Client: The target is a bacterial DUF4258 domain-containing protein, or possibly one domain of it: MKCSQYFLSTRQRPDRQAIALEWIEEVVDHPEHRLHQSDGRLRLWARVPQAEGRWLRVVLLEDGETVHNAFFDRSFRP

The starting binder is a nanobody: QVQLVESGGGLVQAGGSLRLSCAVSGRTFSTFAMGWFRQAPGKEREFVAGINLNGSSTYVADSAKGRFTISRDNAKNSVYLQMDSLKPEDTALYYCAALETVGIRGIRDPSRYDYWGQGTQVTVSS

The predicted pose of the binder on its target:
């Protein structure tokens, strides 16, 4: 899994360590929803069964493969 | 509707070259990773080459490394396969395919691709 420097640095935060890398990989492999941002980045969403079905947002860079950000998106309404 | 149309196939002698083209219409081309696959009679479809959304990374099957090059031109909504040093075992029906699922991890897996072309025949004679 390719990761940006921003993702790697923010991953060290305790709240971000609660998001398993395997969950991020699952969202990237099987997104339930997706959106192309105007800057070329991609937003992907899927529910995480292991986290009570919360929506996990993953942001990819414009190459469509480098993970830039991941967090539970409480505001997402599909 | 997303449509993929391959061209550039034909008959070529061993050691020769061909350039396949695939034109994509119906959706924003830059949202697709693209792949080339091939299928010879009596064999399973196999991955040949793939390219990510912006062309910054390419993937080539071991059987084609050093001989085949994939590229894309997002302004022309097209992906290409340059095939050099062709061998009789390269004879196959070549398919262009588009992967809308943005994870590149499935780029080698034909079951992950959302749209397929009709194929263009490449025949390499000795």
């Amino acid at each position: 899994m390719k990761c940006s420097q921003y993702f790697l640095s923010t991953r060290q935060r305790p709240d971000r360590q609660a998001i398993a890398l395997e969950w991020i990989e699952e969202v990237v492999d099987h997104p339930e929803h997706r959106l192309h941002q105007s800057d070329g980045r991609l937003r992907l969403w899927a529910r995480v069964p292991q986290a009570e079905g919360r929506w996990l947002r993953v942001v990819l860079l414009e190459d469509g493969e480098t993970v830039h950000n991941a967090f539970f998106d409480r505001s997402f309404r599909p | 509707q997303v449509q993929l149309v391959e061209s550039g196939g034909g008959l070529v002698q061993a050691g020769g070259s061909l350039r396949l083209s695939c034109a994509v219409s119906g959706r924003t081309f830059s949202t697709f990773a693209m792949g080339w696959f091939r299928q010879a009679p009596g064999k399973e479809r196999e991955f040949v080459a793939g390219i990510n959304l912006n062309g910054s990374s390419t993937y080539v099957a071991d059987s084609a490394k050093g001989r085949f090059t994939i590229s894309r031109d997002n302004a022309k909504n097209s992906v290409y396969l340059q095939m050099d040093s062709l061998k009789p075992e390269d004879t196959a029906l070549y398919y262009c395919a588009a992967l809308e699922t943005v994870g590149i991890r499935g780029i080698r897996d034909p079951s992950r691709y959302d749209y397929w072309g009709q194929g263009t025949q490449v025949t390499v004679s000795s």

Where do they meet?

Consultant: Numbering each chain sequentially, the target's site combines an acidic helix (Glu22, Glu25, Glu26, Val28, Asp29), strand residues Arg34, Leu42, Leu44 and Leu60, and loop residues Lys2, His30, Pro31 and Glu62 through Glu65. All structures and outcomes here come from computational prediction, and real binding may differ.

Client: The first trial is N54S in the binder's CDR2, where Asn54 rests against the target's Asp63. What happens?

Consultant: Predicted binding is weaker, and the model cannot place the binder reliably. The old contact doesn't explain why such a modest change matters.

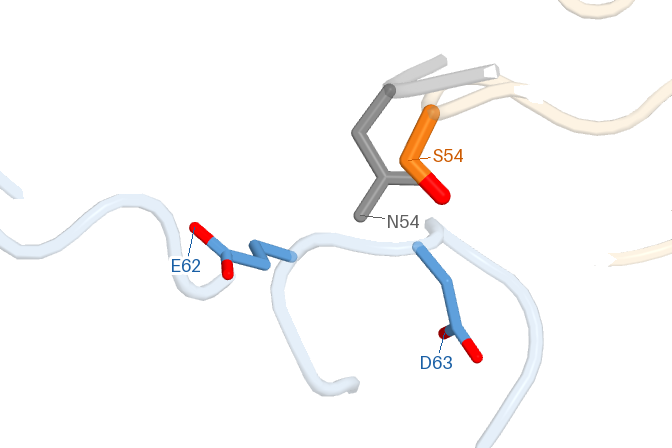
N54S near the target's Glu62 and Asp63, with the old side chain gray, the new one orange and target residues blue. Dashes in these pictures mark polar contacts in a single prediction; the text goes by what most predictions agree on, which may be fewer bonds.

Client: What about R105Q in CDR3? Arg105 forms salt bridges with the target's Glu25 and Asp29.

Consultant: The prediction is about level, so the starting design stays. Gln105 only grazes those acids, while the binder's Arg112 gains a hydrogen bond to the target's His30. That may compensate, or the bridges may contribute little.

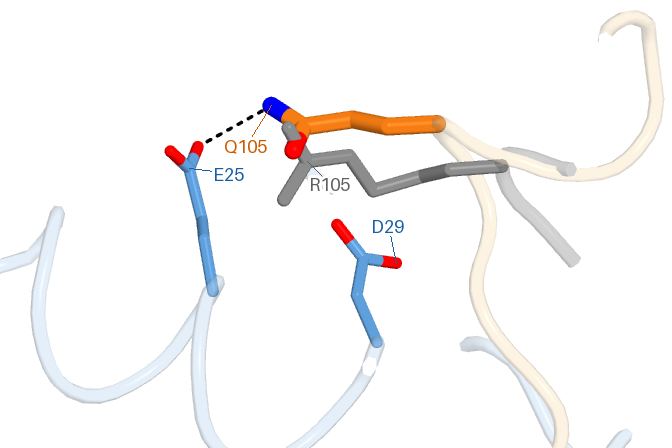
R105Q beside the target's Glu25 and Asp29.

Client: Next come N52L and L53F in CDR2, with E100L and G103R in CDR3. Asn52 hydrogen-bonds to the target's Glu65, Leu53 contacts its Leu42, Asp63 and Gly64, Glu100 pairs with its Arg34, and Gly103 skims its Val28 and Gly64.

Consultant: They bring a predicted loss, with no dependable pose. The leucines cannot make the old polar bonds, and the other changes add bulk, but no single cause can be identified.

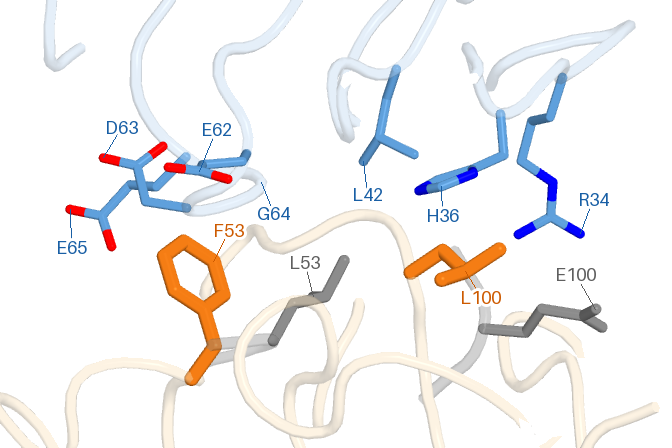
L53F and E100L with target residues including Arg34, Leu42 and Asp63.

Client: And E100Q alone, at the residue that forms a salt bridge with the target's Arg34?

Consultant: Predicted binding is essentially unchanged, and the change is not kept. Gln100 still lies against Arg34 without the salt bridge, suggesting that the charge is dispensable here.

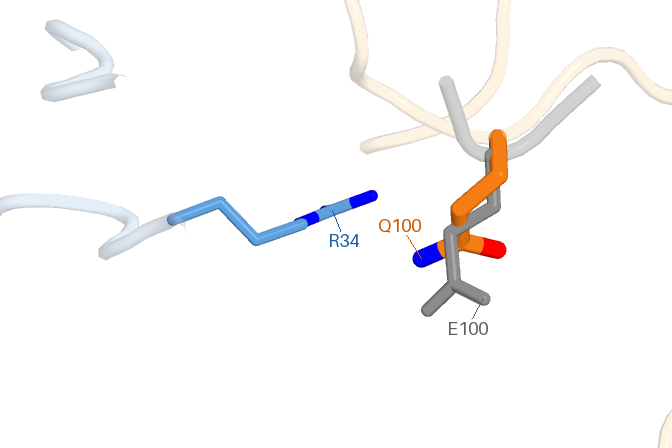
E100Q beside the target's Arg34.

Client: Take L53K, S57I, E100W and I104N. Leu53 touches the target's Leu42, Asp63 and Gly64, Ser57 hydrogen-bonds to its Lys2 and Glu65, Glu100 pairs with its Arg34, and Ile104 leans on its Glu65.

Consultant: The set weakens predicted binding and leaves the placement uncertain. Isoleucine lacks serine's hydrogen-bonding hydroxyl, one possible cause among several.

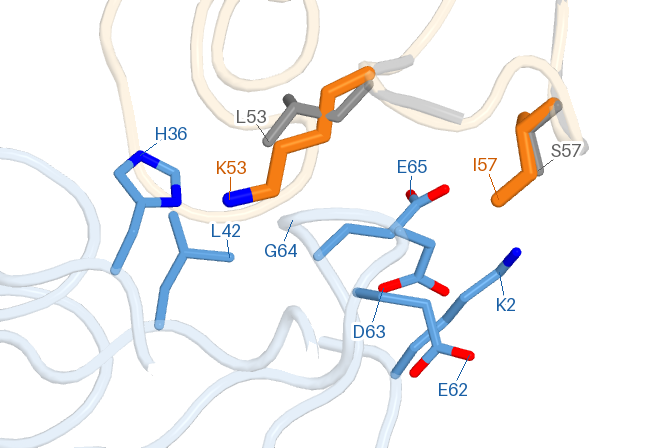
L53K and S57I laid onto the earlier pose, near the target's Lys2, Leu42 and Glu65.

Client: How do A33P, N54S, E100S and V102P fare? Ala33 in CDR1 has no steady contact, Asn54 meets the target's Asp63, Glu100 its Arg34, and Val102 its Leu42, Leu44 and Leu60.

Consultant: The result is a predicted loss, without a trustworthy pose. Proline restricts the backbone and might distort either loop, though N54S also loses alone.

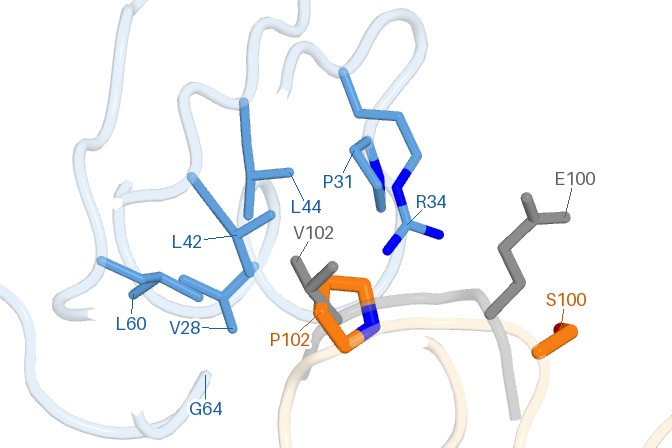
V102P and E100S near the target's Arg34, Leu42, Leu44 and Leu60.

Client: Now T31H, S57H, G103K and I104D. Thr31 in CDR1 contacts the target's His36, Ser57 bonds to its Lys2 and Glu65, Gly103 brushes its Val28 and Gly64, and Ile104 rests on its Glu65.

Consultant: Predicted binding weakens, and no clear arrangement emerges. An aspartate at 104 could be repelled by Glu65, but its effect is not isolated.

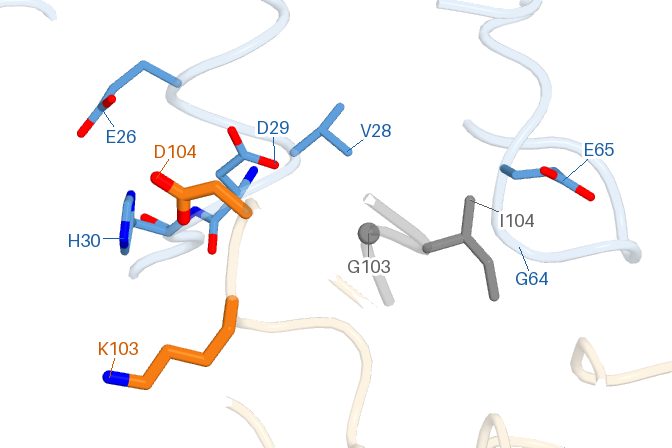
I104D and G103K laid onto the earlier pose, near the target's Val28, Asp29 and Glu65.

Client: What does R112D do? Arg112 in CDR3 hydrogen-bonds to the backbone of the target's Asp29.

Consultant: It gives a predicted loss, and the binder's position becomes doubtful. Aspartate is shorter, cannot donate that bond and brings negative charge toward an acidic helix, all plausible costs.

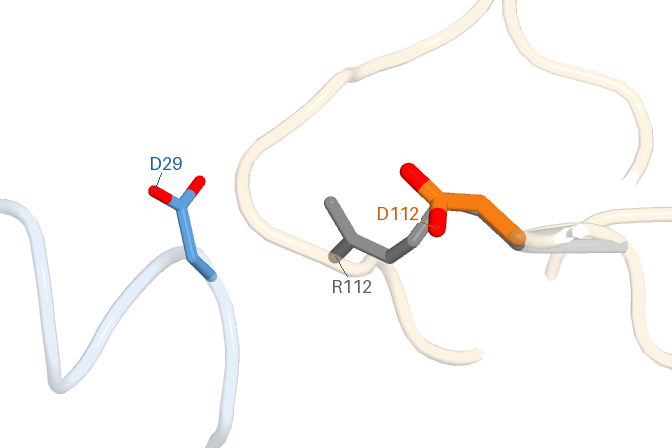
R112D laid onto the earlier pose, beside the target's Asp29.

Client: Suppose Asn54, which lies against the target's Asp63, takes the change N54Y?

Consultant: Predicted binding is weaker, with no settled pose. The ring may crowd the target's loop, but the smaller serine also loses, so size cannot be the whole explanation.

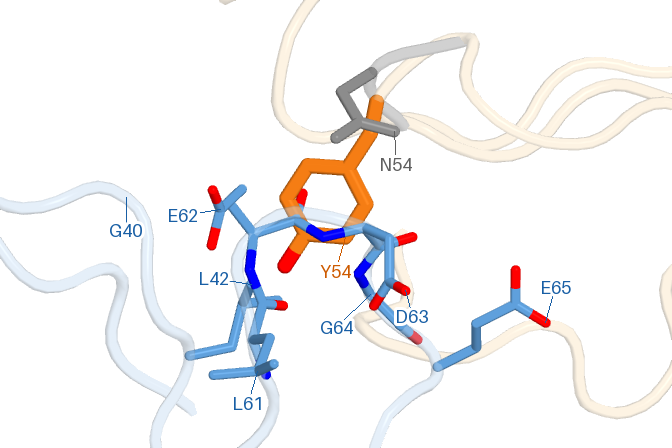
N54Y laid onto the earlier pose, near the target's Glu62, Asp63 and Gly64.

Client: And V102E? Val102 sits against the target's Leu42, Leu44 and Leu60.

Consultant: That is a predicted loss, and the model finds no convincing fit. Burying a carboxylate among leucines would strip away its water without supplying a partner, which probably explains it.

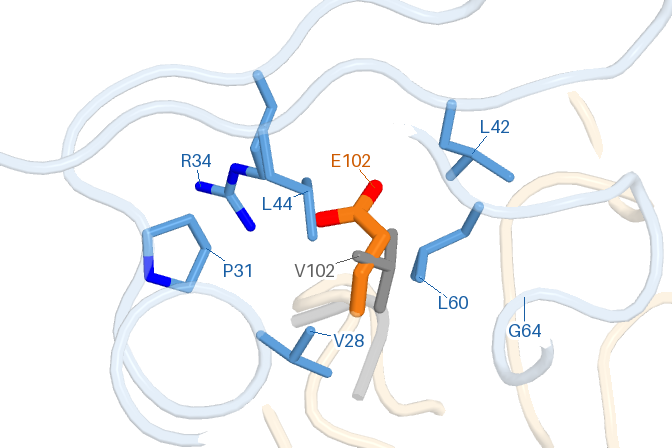
V102E near the target's Leu42, Leu44 and Leu60.

Client: Consider T31N, S56R, I104L and R112V. Thr31 touches the target's His36, Ser56 in CDR2 just reaches its Asp63, Ile104 meets its Glu65, and Arg112 bonds to its Asp29 backbone.

Consultant: Together they weaken predicted binding, leaving the pose unresolved. Valine's side chain, like aspartate's, cannot make Arg112's hydrogen bond, though the other changes may contribute.

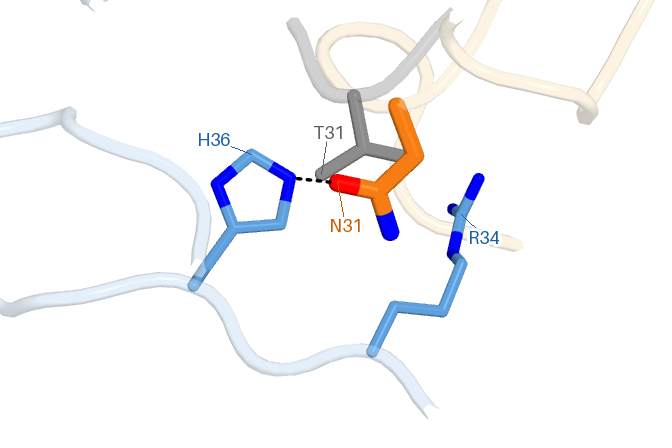
T31N near the target's Arg34 and His36.

Client: What about G103D alone? Gly103 makes only glancing contact with the target's Val28 and Gly64.

Consultant: A predicted loss follows, with no reliable placement. A side chain may not fit there, or the acid may be repelled by the target's nearby Asp29. The starting design is still the best design so far.

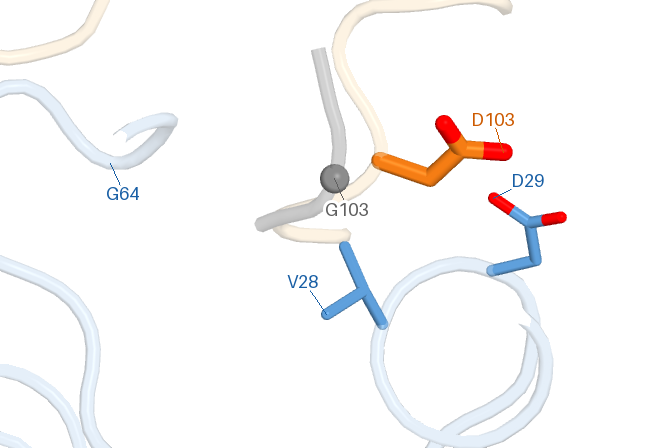
G103D near the target's Val28, Asp29 and Gly64.

Client: Next are N54S, E100D, T101A and V102P. Asn54 contacts the target's Asp63, Glu100 its Arg34, Thr101 its Pro31, and Val102 its three leucines.

Consultant: This is a large predicted gain and becomes the best design so far. Ser54 hydrogen-bonds to the target's Asp63 backbone, Asp100 keeps the Arg34 salt bridge, and Ala101 touches Asp29. Pro102 nestles against the target's Val28, Pro31, Leu44 and Leu60, and the binder's Gly103 forms a backbone-to-backbone hydrogen bond with Val28. The binder's Thr31 trades His36 for a backbone hydrogen bond to Arg34, although its Arg27 now lies near that same positive charge.

Proline may hold CDR3 in a shape that suits the hydrophobic patch. Yet N54S and V102P both appear in an earlier losing set, so context seems to matter, and the credit belongs to the combination.

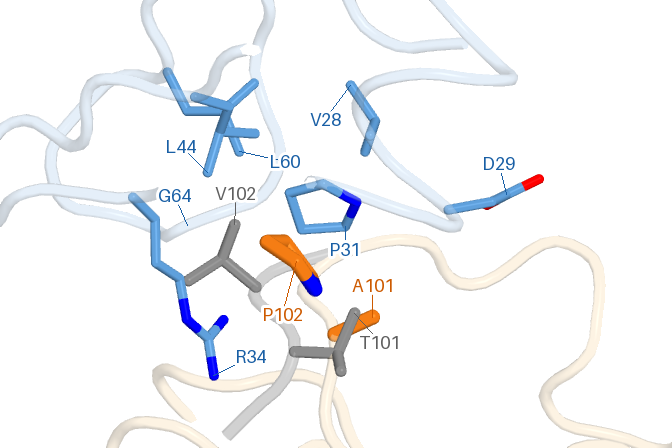
V102P and T101A near the target's Val28, Asp29, Pro31, Leu44 and Leu60.

Client: On that design, what about T31Y, S57Y, G103D and I104M? Thr31 bonds to the target's Arg34, Ser57 to its Glu65 and Gly103 to its Val28, while Ile104 skims its Asp29 and Glu65.

Consultant: Predicted binding is much weaker, with no credible pose. Two tyrosines add considerable bulk, and G103D, already unfavorable alone, may disrupt the close backbone pairing. Their shares cannot be separated.

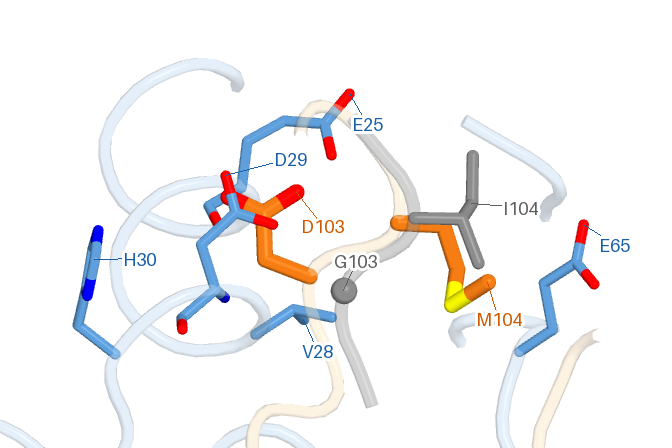
G103D and I104M laid onto the earlier pose, near the target's Val28, Asp29 and Glu65.

Client: And A33V with A101T? Ala33 has no lasting contact, while Ala101 touches the target's Asp29.

Consultant: The prediction hardly moves, so the pair is not kept. Val33 stays off the target. Thr101 hydrogen-bonds to the backbone of the target's Val28 and Asp29, but the binder's Pro102 loses contact with Val28 and Pro31, perhaps an even trade.

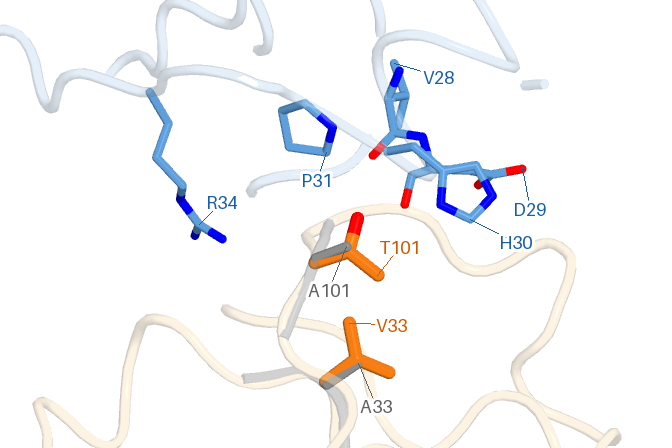
A101T and A33V, with target residues including Val28, Asp29 and Pro31.

Client: What does A33V do by itself, at that position without steady target contact?

Consultant: Predicted binding is stronger, making this the best design so far. Val33 makes no steady contact either, so the interface doesn't explain the gain. It may support the binder's loops from within, and the comparison suggests that A101T cancels the benefit.

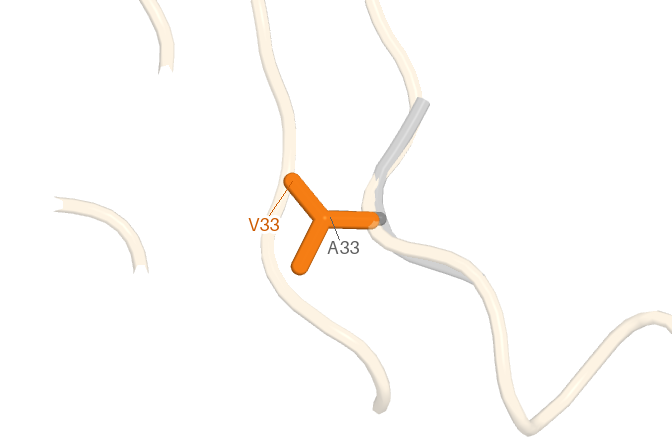
A33V, with no target residue close enough to be drawn.

Client: Now F32Y, S54F, A101G and P102V. Phe32 in CDR1 has no steady contact, Ser54 bonds to the target's Asp63, Ala101 lightly touches its Val28, Asp29, Pro31 and Arg34, and Pro102 contacts its Val28, Pro31, Leu44 and Leu60.

Consultant: The predicted loss is large, and the pose becomes unreliable. Glycine and valine could loosen CDR3, while phenylalanine cannot make serine's hydrogen bond. None is tested alone on this design.

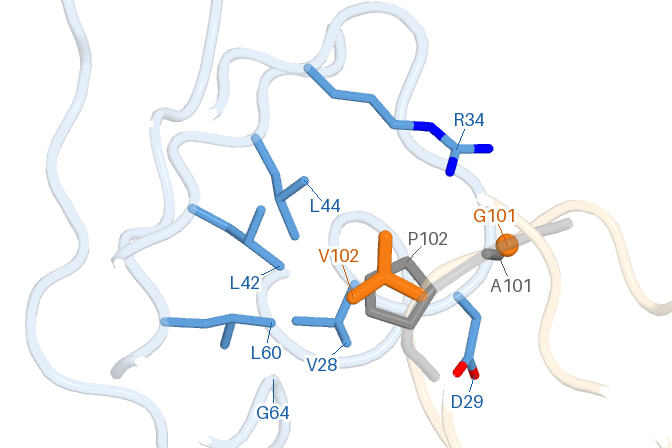
P102V and A101G near the target's Val28, Asp29, Leu44 and Leu60.

Client: How about F29L with Y59F? Phe29 in CDR1 has no steady contact, and Tyr59 in CDR2 hydrogen-bonds to the target's Glu65.

Consultant: The pair gives a predicted gain and is carried forward. Neither new residue touches the target steadily, so the contacts offer no explanation, and neither change can be credited alone. The Tyr59 hydrogen bond appears expendable.

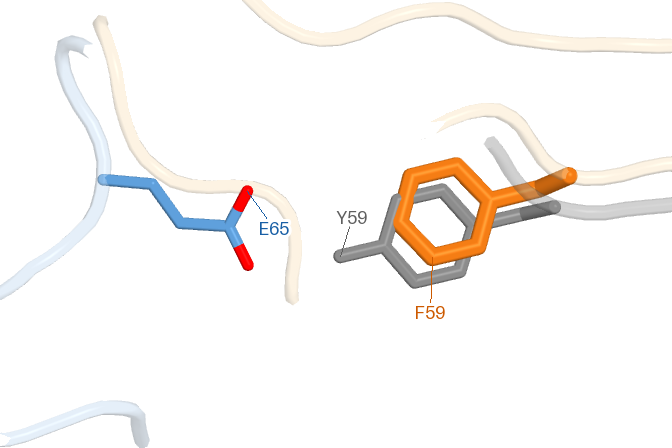
Y59F near the target's Glu65.

Client: Which design is best overall?

Consultant: The one carrying F29L, A33V, N54S, Y59F, E100D, T101A and V102P, with a confidently modelled interface and much stronger predicted binding than the start: QVQLVESGGGLVQAGGSLRLSCAVSGRTLSTFVMGWFRQAPGKEREFVAGINLSGSSTFVADSAKGRFTISRDNAKNSVYLQMDSLKPEDTALYYCAALDAPGIRGIRDPSRYDYWGQGTQVTVSS

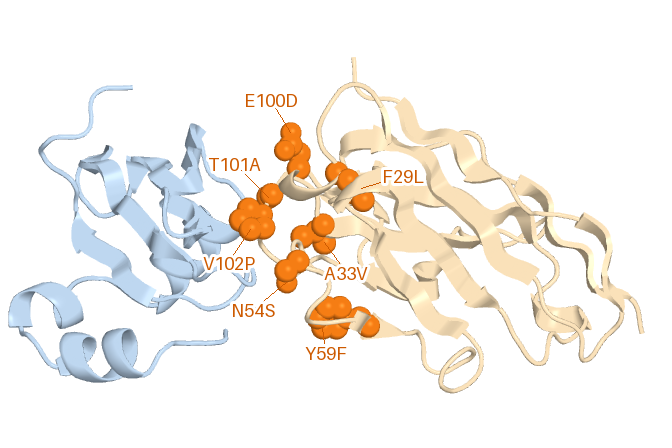
The whole final complex, with the target pale blue, the binder pale orange and side chains that differ from the start as orange spheres.

Client: So what does this target want from a binder?

Consultant: The predictions favor a compact nonpolar residue at binder position 102, against the target's Val28, Pro31 and three leucines. The best version is proline, following Asp100 and Ala101, with Gly103 pairing with the Val28 backbone. In CDR2, they favor small polar side chains: Asn52 and Ser57 bond to the target's Glu65, and Ser54, within the winning combination, to its Asp63 backbone.

Arg112 is worth keeping for its bond to the target's Asp29 backbone. The salt bridges from binder positions 100 and 105 seem less important, since glutamine at either leaves the starting prediction about level. Changes away from the interface, such as A33V, can also help. The predictions argue against acids at binder positions 102, 103 and 112, and against an aromatic ring at 54.